# Loop substitutions in a nanobody against a carrier domain

The starting design was a 126-residue nanobody that had no well-defined modelled position on its target, a carrier domain-containing protein from Micromonosporaceae. All structures and binding effects described here were predicted rather than measured, and experiments might show something different.

Target sequence: MTDVFHRVRRVIATVAKIPEADIKPENPVTGLANVDSIVLLEVVARTELELGIEIDEEALFGIATVGEFVTACEQQLAEDEKGDNDGTTTQAAPDRAAGDVLRA

Starting nanobody: QVQLQESGGGLVQAGGSLRLSCAASERPLSFIVMGWFRQGPGKEREFAAAITMLRGTTYYADSVKGRFTISRDNDKNTVYLQMNSLKPDDTAVYYCAADKGFDNLNVYNPKDYAYWGQGTQVTVSS

This is the structural model for those sequences.
Amino acid sequence: MTDVFHRVRRVIATVAKIPEADIKPENPVTGLANVDSIVLLEVVARTELELGIEIDEEALFGIATVGEFVTACEQQLAEDEKGDNDGTTTQAAPDRAAGDVLRA
Amino acid sequence: QVQLQESGGGLVQAGGSLRLSCAASERPLSFIVMGWFRQGPGKEREFAAAITMLRGTTYYADSVKGRFTISRDNDKNTVYLQMNSLKPDDTAVYYCAADKGFDNLNVYNPKDYAYWGQGTQVTVSS
Repeated sequence: MTDVFHRVRRVIATVAKIPEADIKPENPVTGLANVDSIVLLEVVARTELELGIEIDEEALFGIATVGEFVTACEQQLAEDEKGDNDGTTTQAAPDRAAGDVLRA
Repeated sequence: QVQLQESGGGLVQAGGSLRLSCAASERPLSFIVMGWFRQGPGKEREFAAAITMLRGTTYYADSVKGRFTISRDNDKNTVYLQMNSLKPDDTAVYYCAADKGFDNLNVYNPKDYAYWGQGTQVTVSS
């Protein structure tokens, strides 16, 4: 489990008012108790605040599980850190989506 | 249960404009995407436009780009479709639709929308 997963799980638990222990990476996001579309949008917004990121909306379209949502967050964090570390942003098309940089 | 109600349809001459509205019921409306589909006489339902509820990113069918504008008012749980430069080929029943959650959403595919309005007729005369 990554640090990002633990933070996302805490956000989901808080917004949906369910125990953190009920939230696993393999769970479908829509299969969690008390999670509907409203809760999902609030989870996204609070996760963005918690992590200091802006998640790509198109990445959300393909997400089905908690683990996939965490991966999208990790990829966005890696993109943001790459820009901060470099001081200049130079990215080729296939490499602009390379989320293989440092994870928390 | 979420219910969607369209309004704003009617008869208009070619070159004219109409504005459609789609209001959601009092049940929580926090969809990722809302959109408009249309069904002309003897045709299958086709995508016209969609907007994301998080950031307002818009999507359009090629046939309506530059003429139609989708917008939203999250405070009123309402989306709008401004239709300008209307053509007879735009004649259709226009349906408002909303997704069912994340679950592998394709904004262009009507099968990925769970909630639908009853439709509003738009007729564009020559």

Numbering runs sequentially along each chain, without an antibody scheme. Residues belong to the nanobody unless identified as the target's. The template is the best design so far, from which each mutant was made and against which it was judged.

## 1. L54K and L105I

Pairing L54K in CDR2 with L105I in CDR3 was computed to be unfavorable, so the starting design remained the template. One substitution introduced a positive charge, and the other moved a side-chain branch. Neither design could be placed reliably, leaving no contacts to explain the difference.

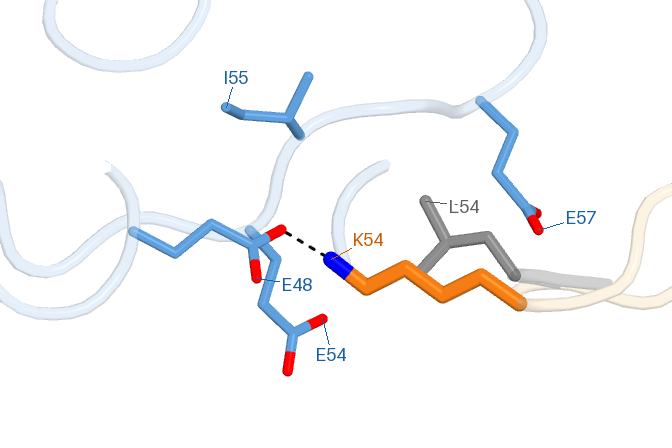
L54K near target E48, E54 and E57, with the old binder laid onto the new pose (old side chain gray, new orange, target blue). Each close-up shows one of several predicted models, with close polar atoms joined by dashes; only those that persist from model to model count as bonds in the text.

## 2. T52S and L54I

The CDR2 substitutions T52S and L54I were computed to be favorable and entered the template. A defined pose emerged, with S52 hydrogen-bonded to target E57 and I54 resting against target L41 and L60. A small hydroxyl plausibly suited the carboxylate, and a branched hydrocarbon the leucines, but neither was tested alone.

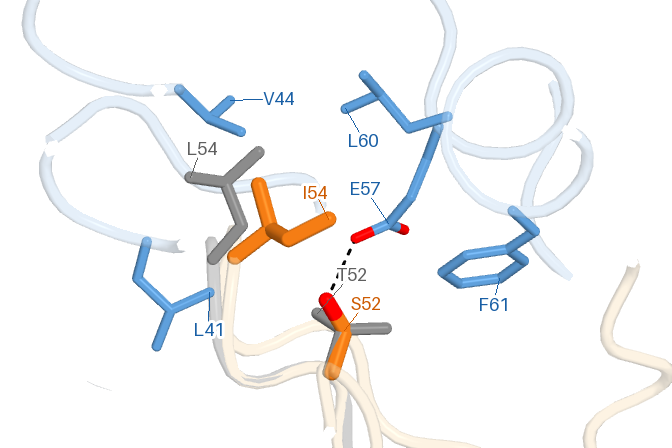
T52S and L54I near target L41, E57 and L60, with the old binder laid onto the new pose.

## 3. P28R, L29F and T57I

Combining P28R and L29F in CDR1 with T57I in CDR2 was computed to be unfavorable. In the template, P28 lay against target D36, L29 shared a backbone hydrogen bond with target S37, and T57 hydrogen-bonded to target E57. Losing the threonine hydroxyl may have mattered, although the discarded mutant's pose was uncertain.

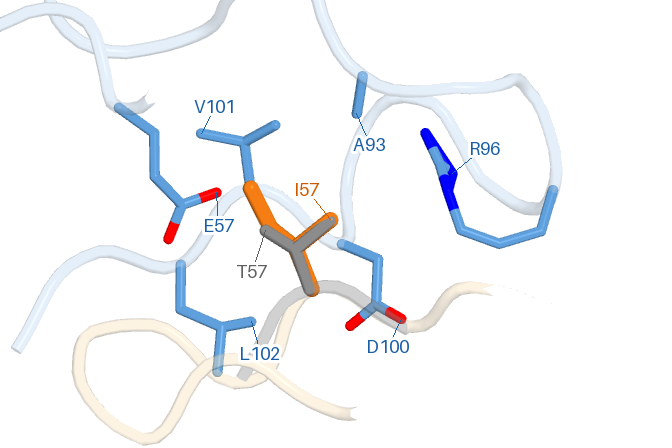
T57I beside target E57, overlaid on the template's pose.

## 4. F102L and L105V

For F102L and L105V in CDR3, the computed effect was strongly unfavorable, and the template stood. F102 had nestled among target V29, L40, V44 and I63, while the L105 backbone bonded to that of target F61. Smaller side chains may have supported this loop arrangement poorly, as no dependable pose remained.

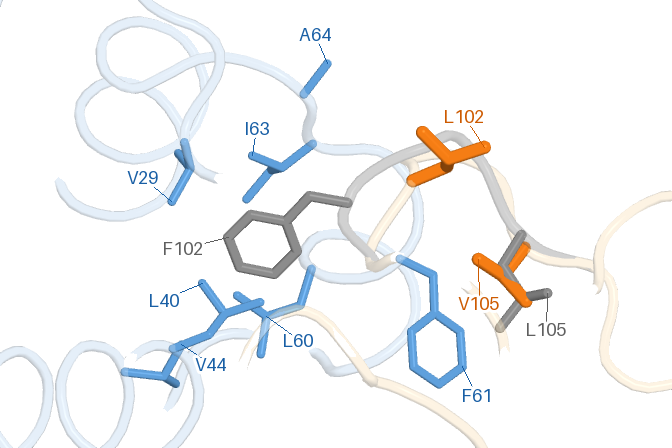
F102L and L105V in the template's pose, near target V29, L40, V44, F61 and I63.

## 5. P28R, M53V and F102M

P28R, M53V and F102M, one in each CDR, were computed to be highly unfavorable and were dropped. They altered residues touching target D36, target L41 and the hydrophobic cluster around target V44, respectively. Valine has less reach than methionine, and methionine lacks a rigid ring, but without a clear pose, poorer packing was only a possible cause.

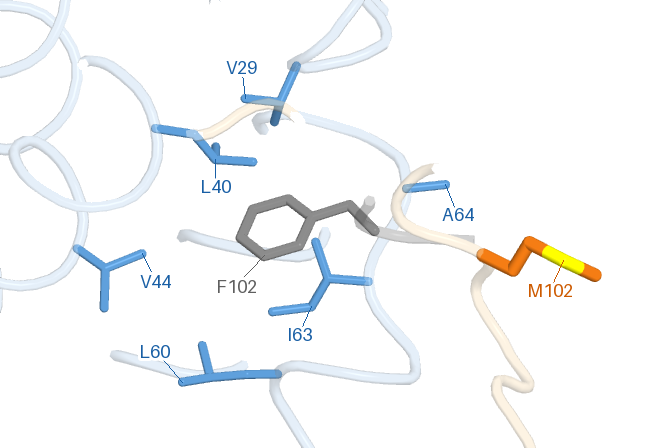
F102M among target V29, L40, V44 and I63, overlaid on the template's pose.

## 6. I32L, G56P and F102Y

The mutant carrying I32L, G56P and F102Y was computed to be markedly unfavorable and was set aside. I32 in CDR1 had contacted target F61, whereas G56 in CDR2 had no lasting partner. The new pose was unresolved. Proline may have strained CDR2, or the tyrosine hydroxyl may have been ill suited to the nonpolar surroundings of F102.

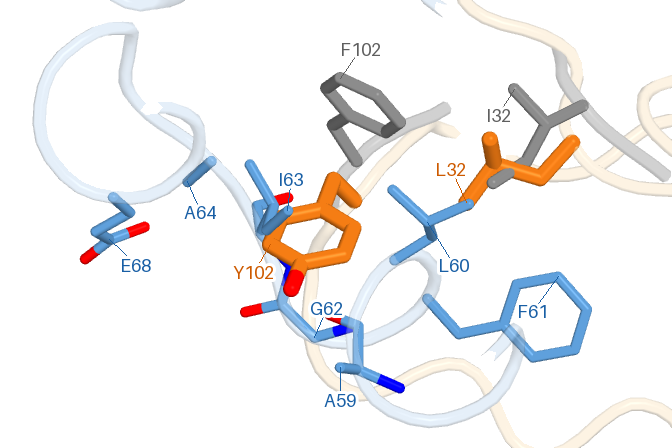
F102Y and I32L near target L60, F61 and I63, in the template's pose.

## 7. S30F, G56N, T58W and G101S

Together, S30F, G56N, T58W and G101S were computed to be strongly unfavorable, and none was kept. S30 in CDR1 had leaned on target T30, which G101 in CDR3 only grazed; G56 and T58 in CDR2 made no persistent contact. Every substitution added bulk, so crowding or lost glycine flexibility could explain why the pose became uncertain.

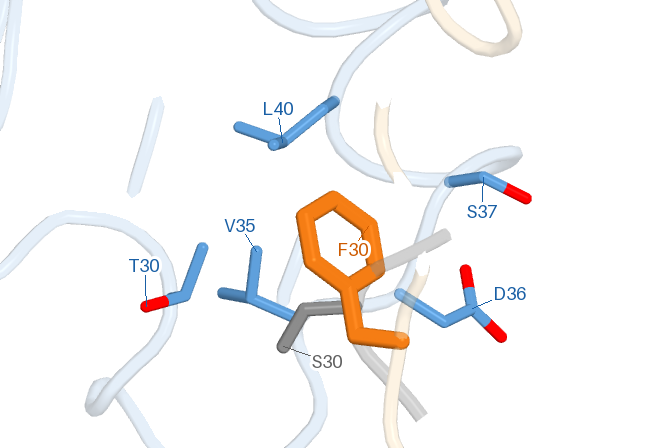
S30F near target T30, D36 and S37.

## 8. F31L, I54G and R55I

A very unfavorable result was computed for F31L, I54G and R55I, leaving the template unchanged. F31 in CDR1 had touched target S37. R55 in CDR2 had formed salt bridges with target E48 and E54 and a hydrogen bond to the backbone of target I55. The mutant, which could not be positioned reliably, probably suffered from losing that charge, the I54 side chain, or both.

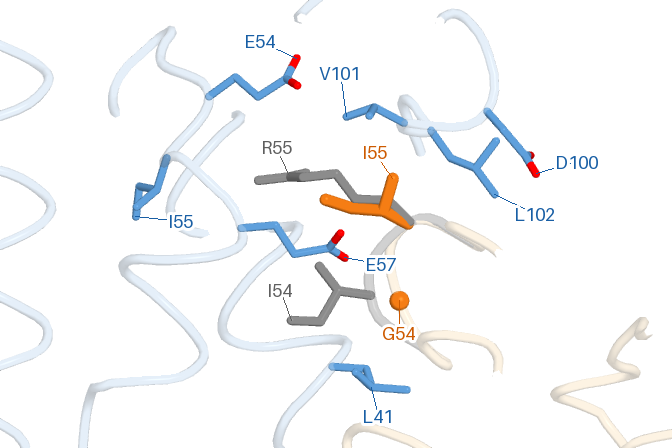
R55I and I54G in the template's pose, near target L41, E54, I55 and E57.

## 9. R55W and T57K

Within CDR2, R55W with T57K was computed to be highly unfavorable and was not retained. Tryptophan could not reproduce the arginine's salt bridges, and lysine removed the hydroxyl bonded to target E57. Net charge was preserved, yet no clear pose formed, suggesting that the placement of charge mattered.

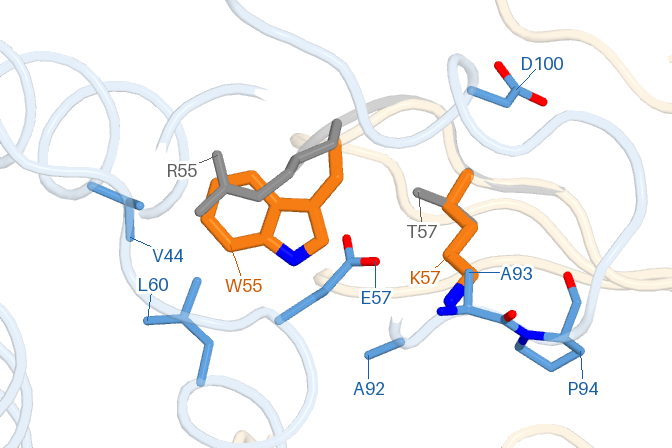
R55W and T57K near target V44, E57 and L60, overlaid on the template's pose.

## 10. F102L and N104I

F102L and N104I were computed to be strongly unfavorable as a pair, and the template stayed. N104 in CDR3 had made a backbone-to-backbone hydrogen bond with target F61, which isoleucine could in principle keep. With the mutant's position undetermined, losing the F102 ring in this loop context was one possible explanation.

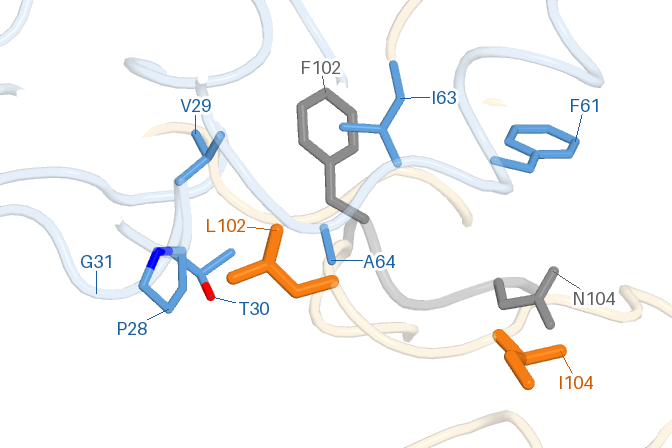
F102L and N104I near target V29, F61 and I63, in the template's pose.

## 11. S52R and T57N

The computed effect of S52R and T57N was markedly unfavorable, and both were discarded. They replaced the two CDR2 hydroxyls that bonded to target E57, and no reliable pose resulted. Arginine and asparagine can also donate hydrogen bonds, so size or geometry may have been the obstacle.

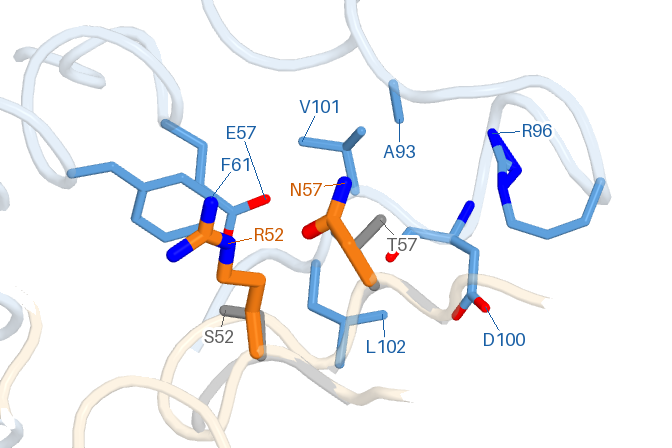
S52R and T57N beside target E57 and F61, overlaid on the template's pose.

## 12. L29F, R55I, G56N and G101R

Spanning all three loops, L29F, R55I, G56N and G101R were computed to be very unfavorable, so the template held. The salt-bridging R55 disappeared, two glycines gained side chains, and a ring was added where L29 had bonded to target S37. The pose was too uncertain to separate these effects.

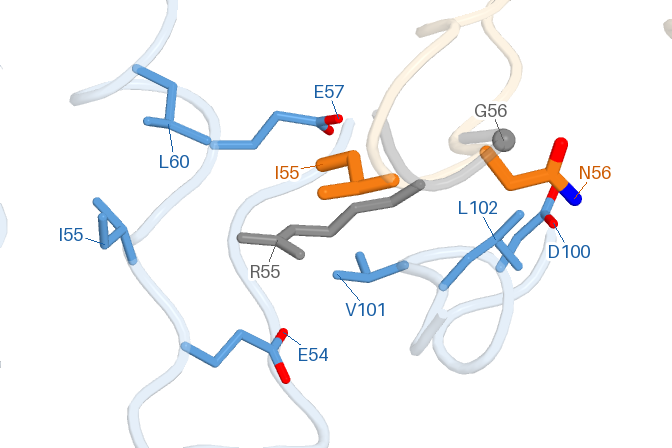
R55I and G56N in the template's pose, near target E54, I55 and E57.

## 13. F102L, D103P, N104I and L105R

Rewriting CDR3 with F102L, D103P, N104I and L105R was computed to be favorable and gave a new template. The pose shifted, and L102 met target F61 instead of the cluster that F102 had occupied. P103 lay against target G62 and A64, whereas D103 had shared a backbone bond with target I63. I104 kept the backbone bond to target F61 and added packing against it. R105 gave up the L105 bond to that residue without finding a steady partner, and L29 lost its bond to target S37.

Mutant 10 had also carried F102L and N104I, so D103P, L105R or both made the difference. Proline may have shaped the loop so that both aliphatic side chains could reach target F61.

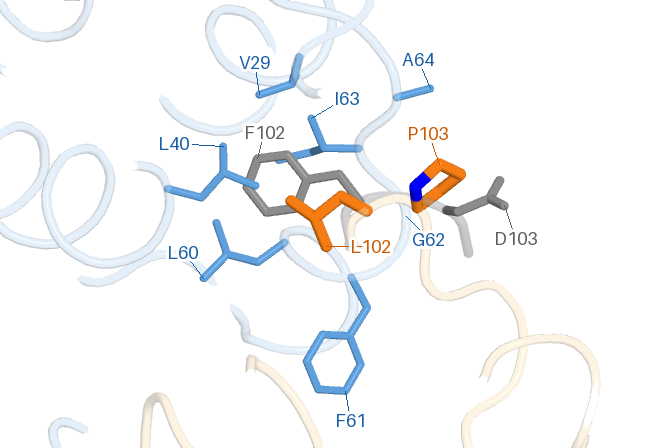
F102L and D103P near target F61, G62, I63 and A64.

## 14. P28L, L29S and N106D

P28L and L29S in CDR1, with N106D in CDR3, were computed to be strongly favorable, and all were carried forward. P28 and L29 had only brushed target I38. After another shift in pose, S29 hydrogen-bonded to target D36, made backbone hydrogen bonds with target S37 and packed against target I38. L28 merely grazed target S37, and position 106 still lacked a stable contact.

Elsewhere, I32 gained contact with target T30, and M53 and I54 with target S37. R55 stopped packing against target E54, Y59 lost a hydrogen bond to target E57, and V107 left target F61. The small, polar serine seemed the likeliest contributor, though no mutant isolated it.

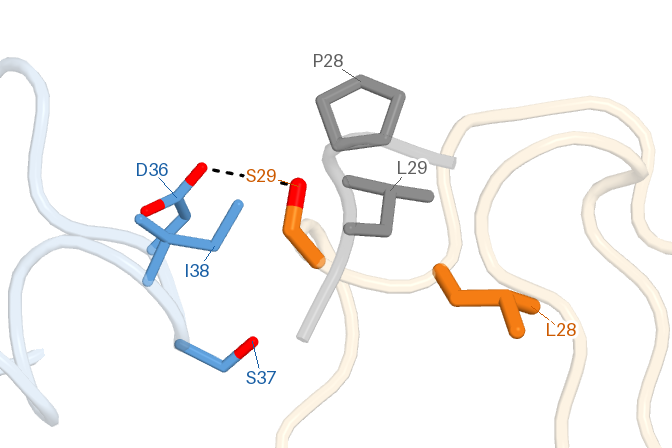
L29S and P28L beside target D36, S37 and I38.

## 15. L28A, I54V and I104D

L28A, I54V and I104D were computed to be strongly unfavorable and were not adopted. A28 skimmed target S37 as leucine had. V54 still touched target S37, L40 and L41 but no longer reached target L60. D104 lost both the backbone bond and the packing with target F61. P103 moved from target G62 and A64 to target F61, which V107 also regained. Shortening one hydrophobic side chain and replacing another with a charge probably outweighed these new contacts.

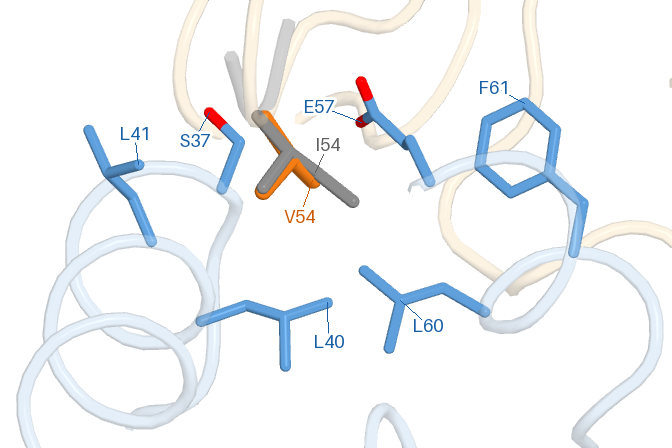
I54V near target S37, L40, L41 and L60.

## 16. T57S, L102F and I104G

For T57S, L102F and I104G, the computed outcome was highly unfavorable, and the template was kept. T57 had rested on target E57, L102 on target T30 and F61, and I104 on target F61. No trustworthy pose remained. Phenylalanine may no longer have fitted the remodelled CDR3, or glycine may have cost packing and loosened the loop.

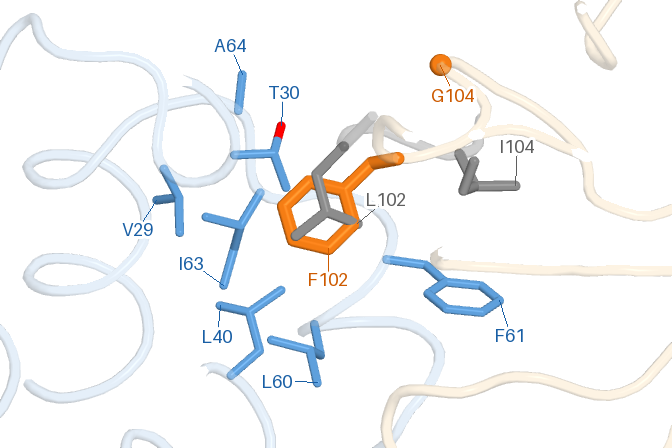
L102F and I104G near target T30, F61 and I63, overlaid on the template's pose.

## 17. L28F, R55N and G101K

The combination of L28F, R55N and G101K was computed to be markedly unfavorable and was rejected. L28 and G101 had made only glancing contacts, but R55 had bridged target E48 and E57. Short, neutral asparagine could not supply those salt bridges, a plausible reason why the mutant lacked a defined pose.

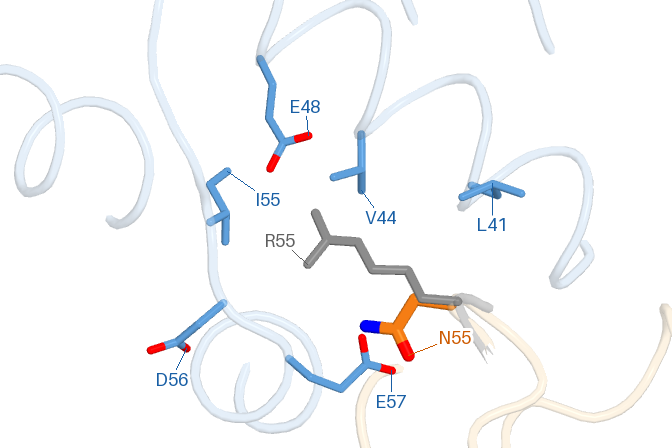
R55N near target E48, I55 and E57, in the template's pose.

## What the target wants from a binder

Mutant 14 was the best design overall, with a confidently modelled interface and predicted binding far more favorable than at the start. It carried P28L, L29S, T52S, L54I, F102L, D103P, N104I, L105R and N106D.

Final nanobody: QVQLQESGGGLVQAGGSLRLSCAASERLSSFIVMGWFRQGPGKEREFAAAISMIRGTTYYADSVKGRFTISRDNDKNTVYLQMNSLKPDDTAVYYCAADKGLPIRDVYNPKDYAYWGQGTQVTVSS

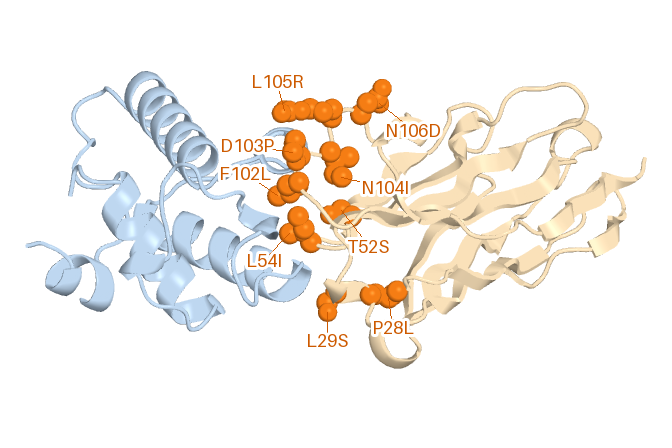
The final complex, with the target pale blue, the nanobody pale orange and side chains that differ from the start as orange spheres.

The predictions favored positive charges and small hydroxyls opposite the target's acidic residues: R27 and S29 at target D36, S52 at target E57, and R55 between target E48 and E57. They favored hydrophobic side chains elsewhere, with I54 spanning target L40, L41 and L60, and with I32, Y59, L102 and I104 gathered around target F61. P103 covered target G62 and A64, while backbone hydrogen bonds from S29, M53, L102 and I104 tied all three loops to the target.

The predictions disfavored mutants that replaced R55, shortened I54, enlarged S52, put aspartate or glycine at position 104, or replaced G56 or G101, although each such change came with others. The preferred residue at position 102 appeared to depend on its neighbors, so positions 102 to 105 are best considered as a unit.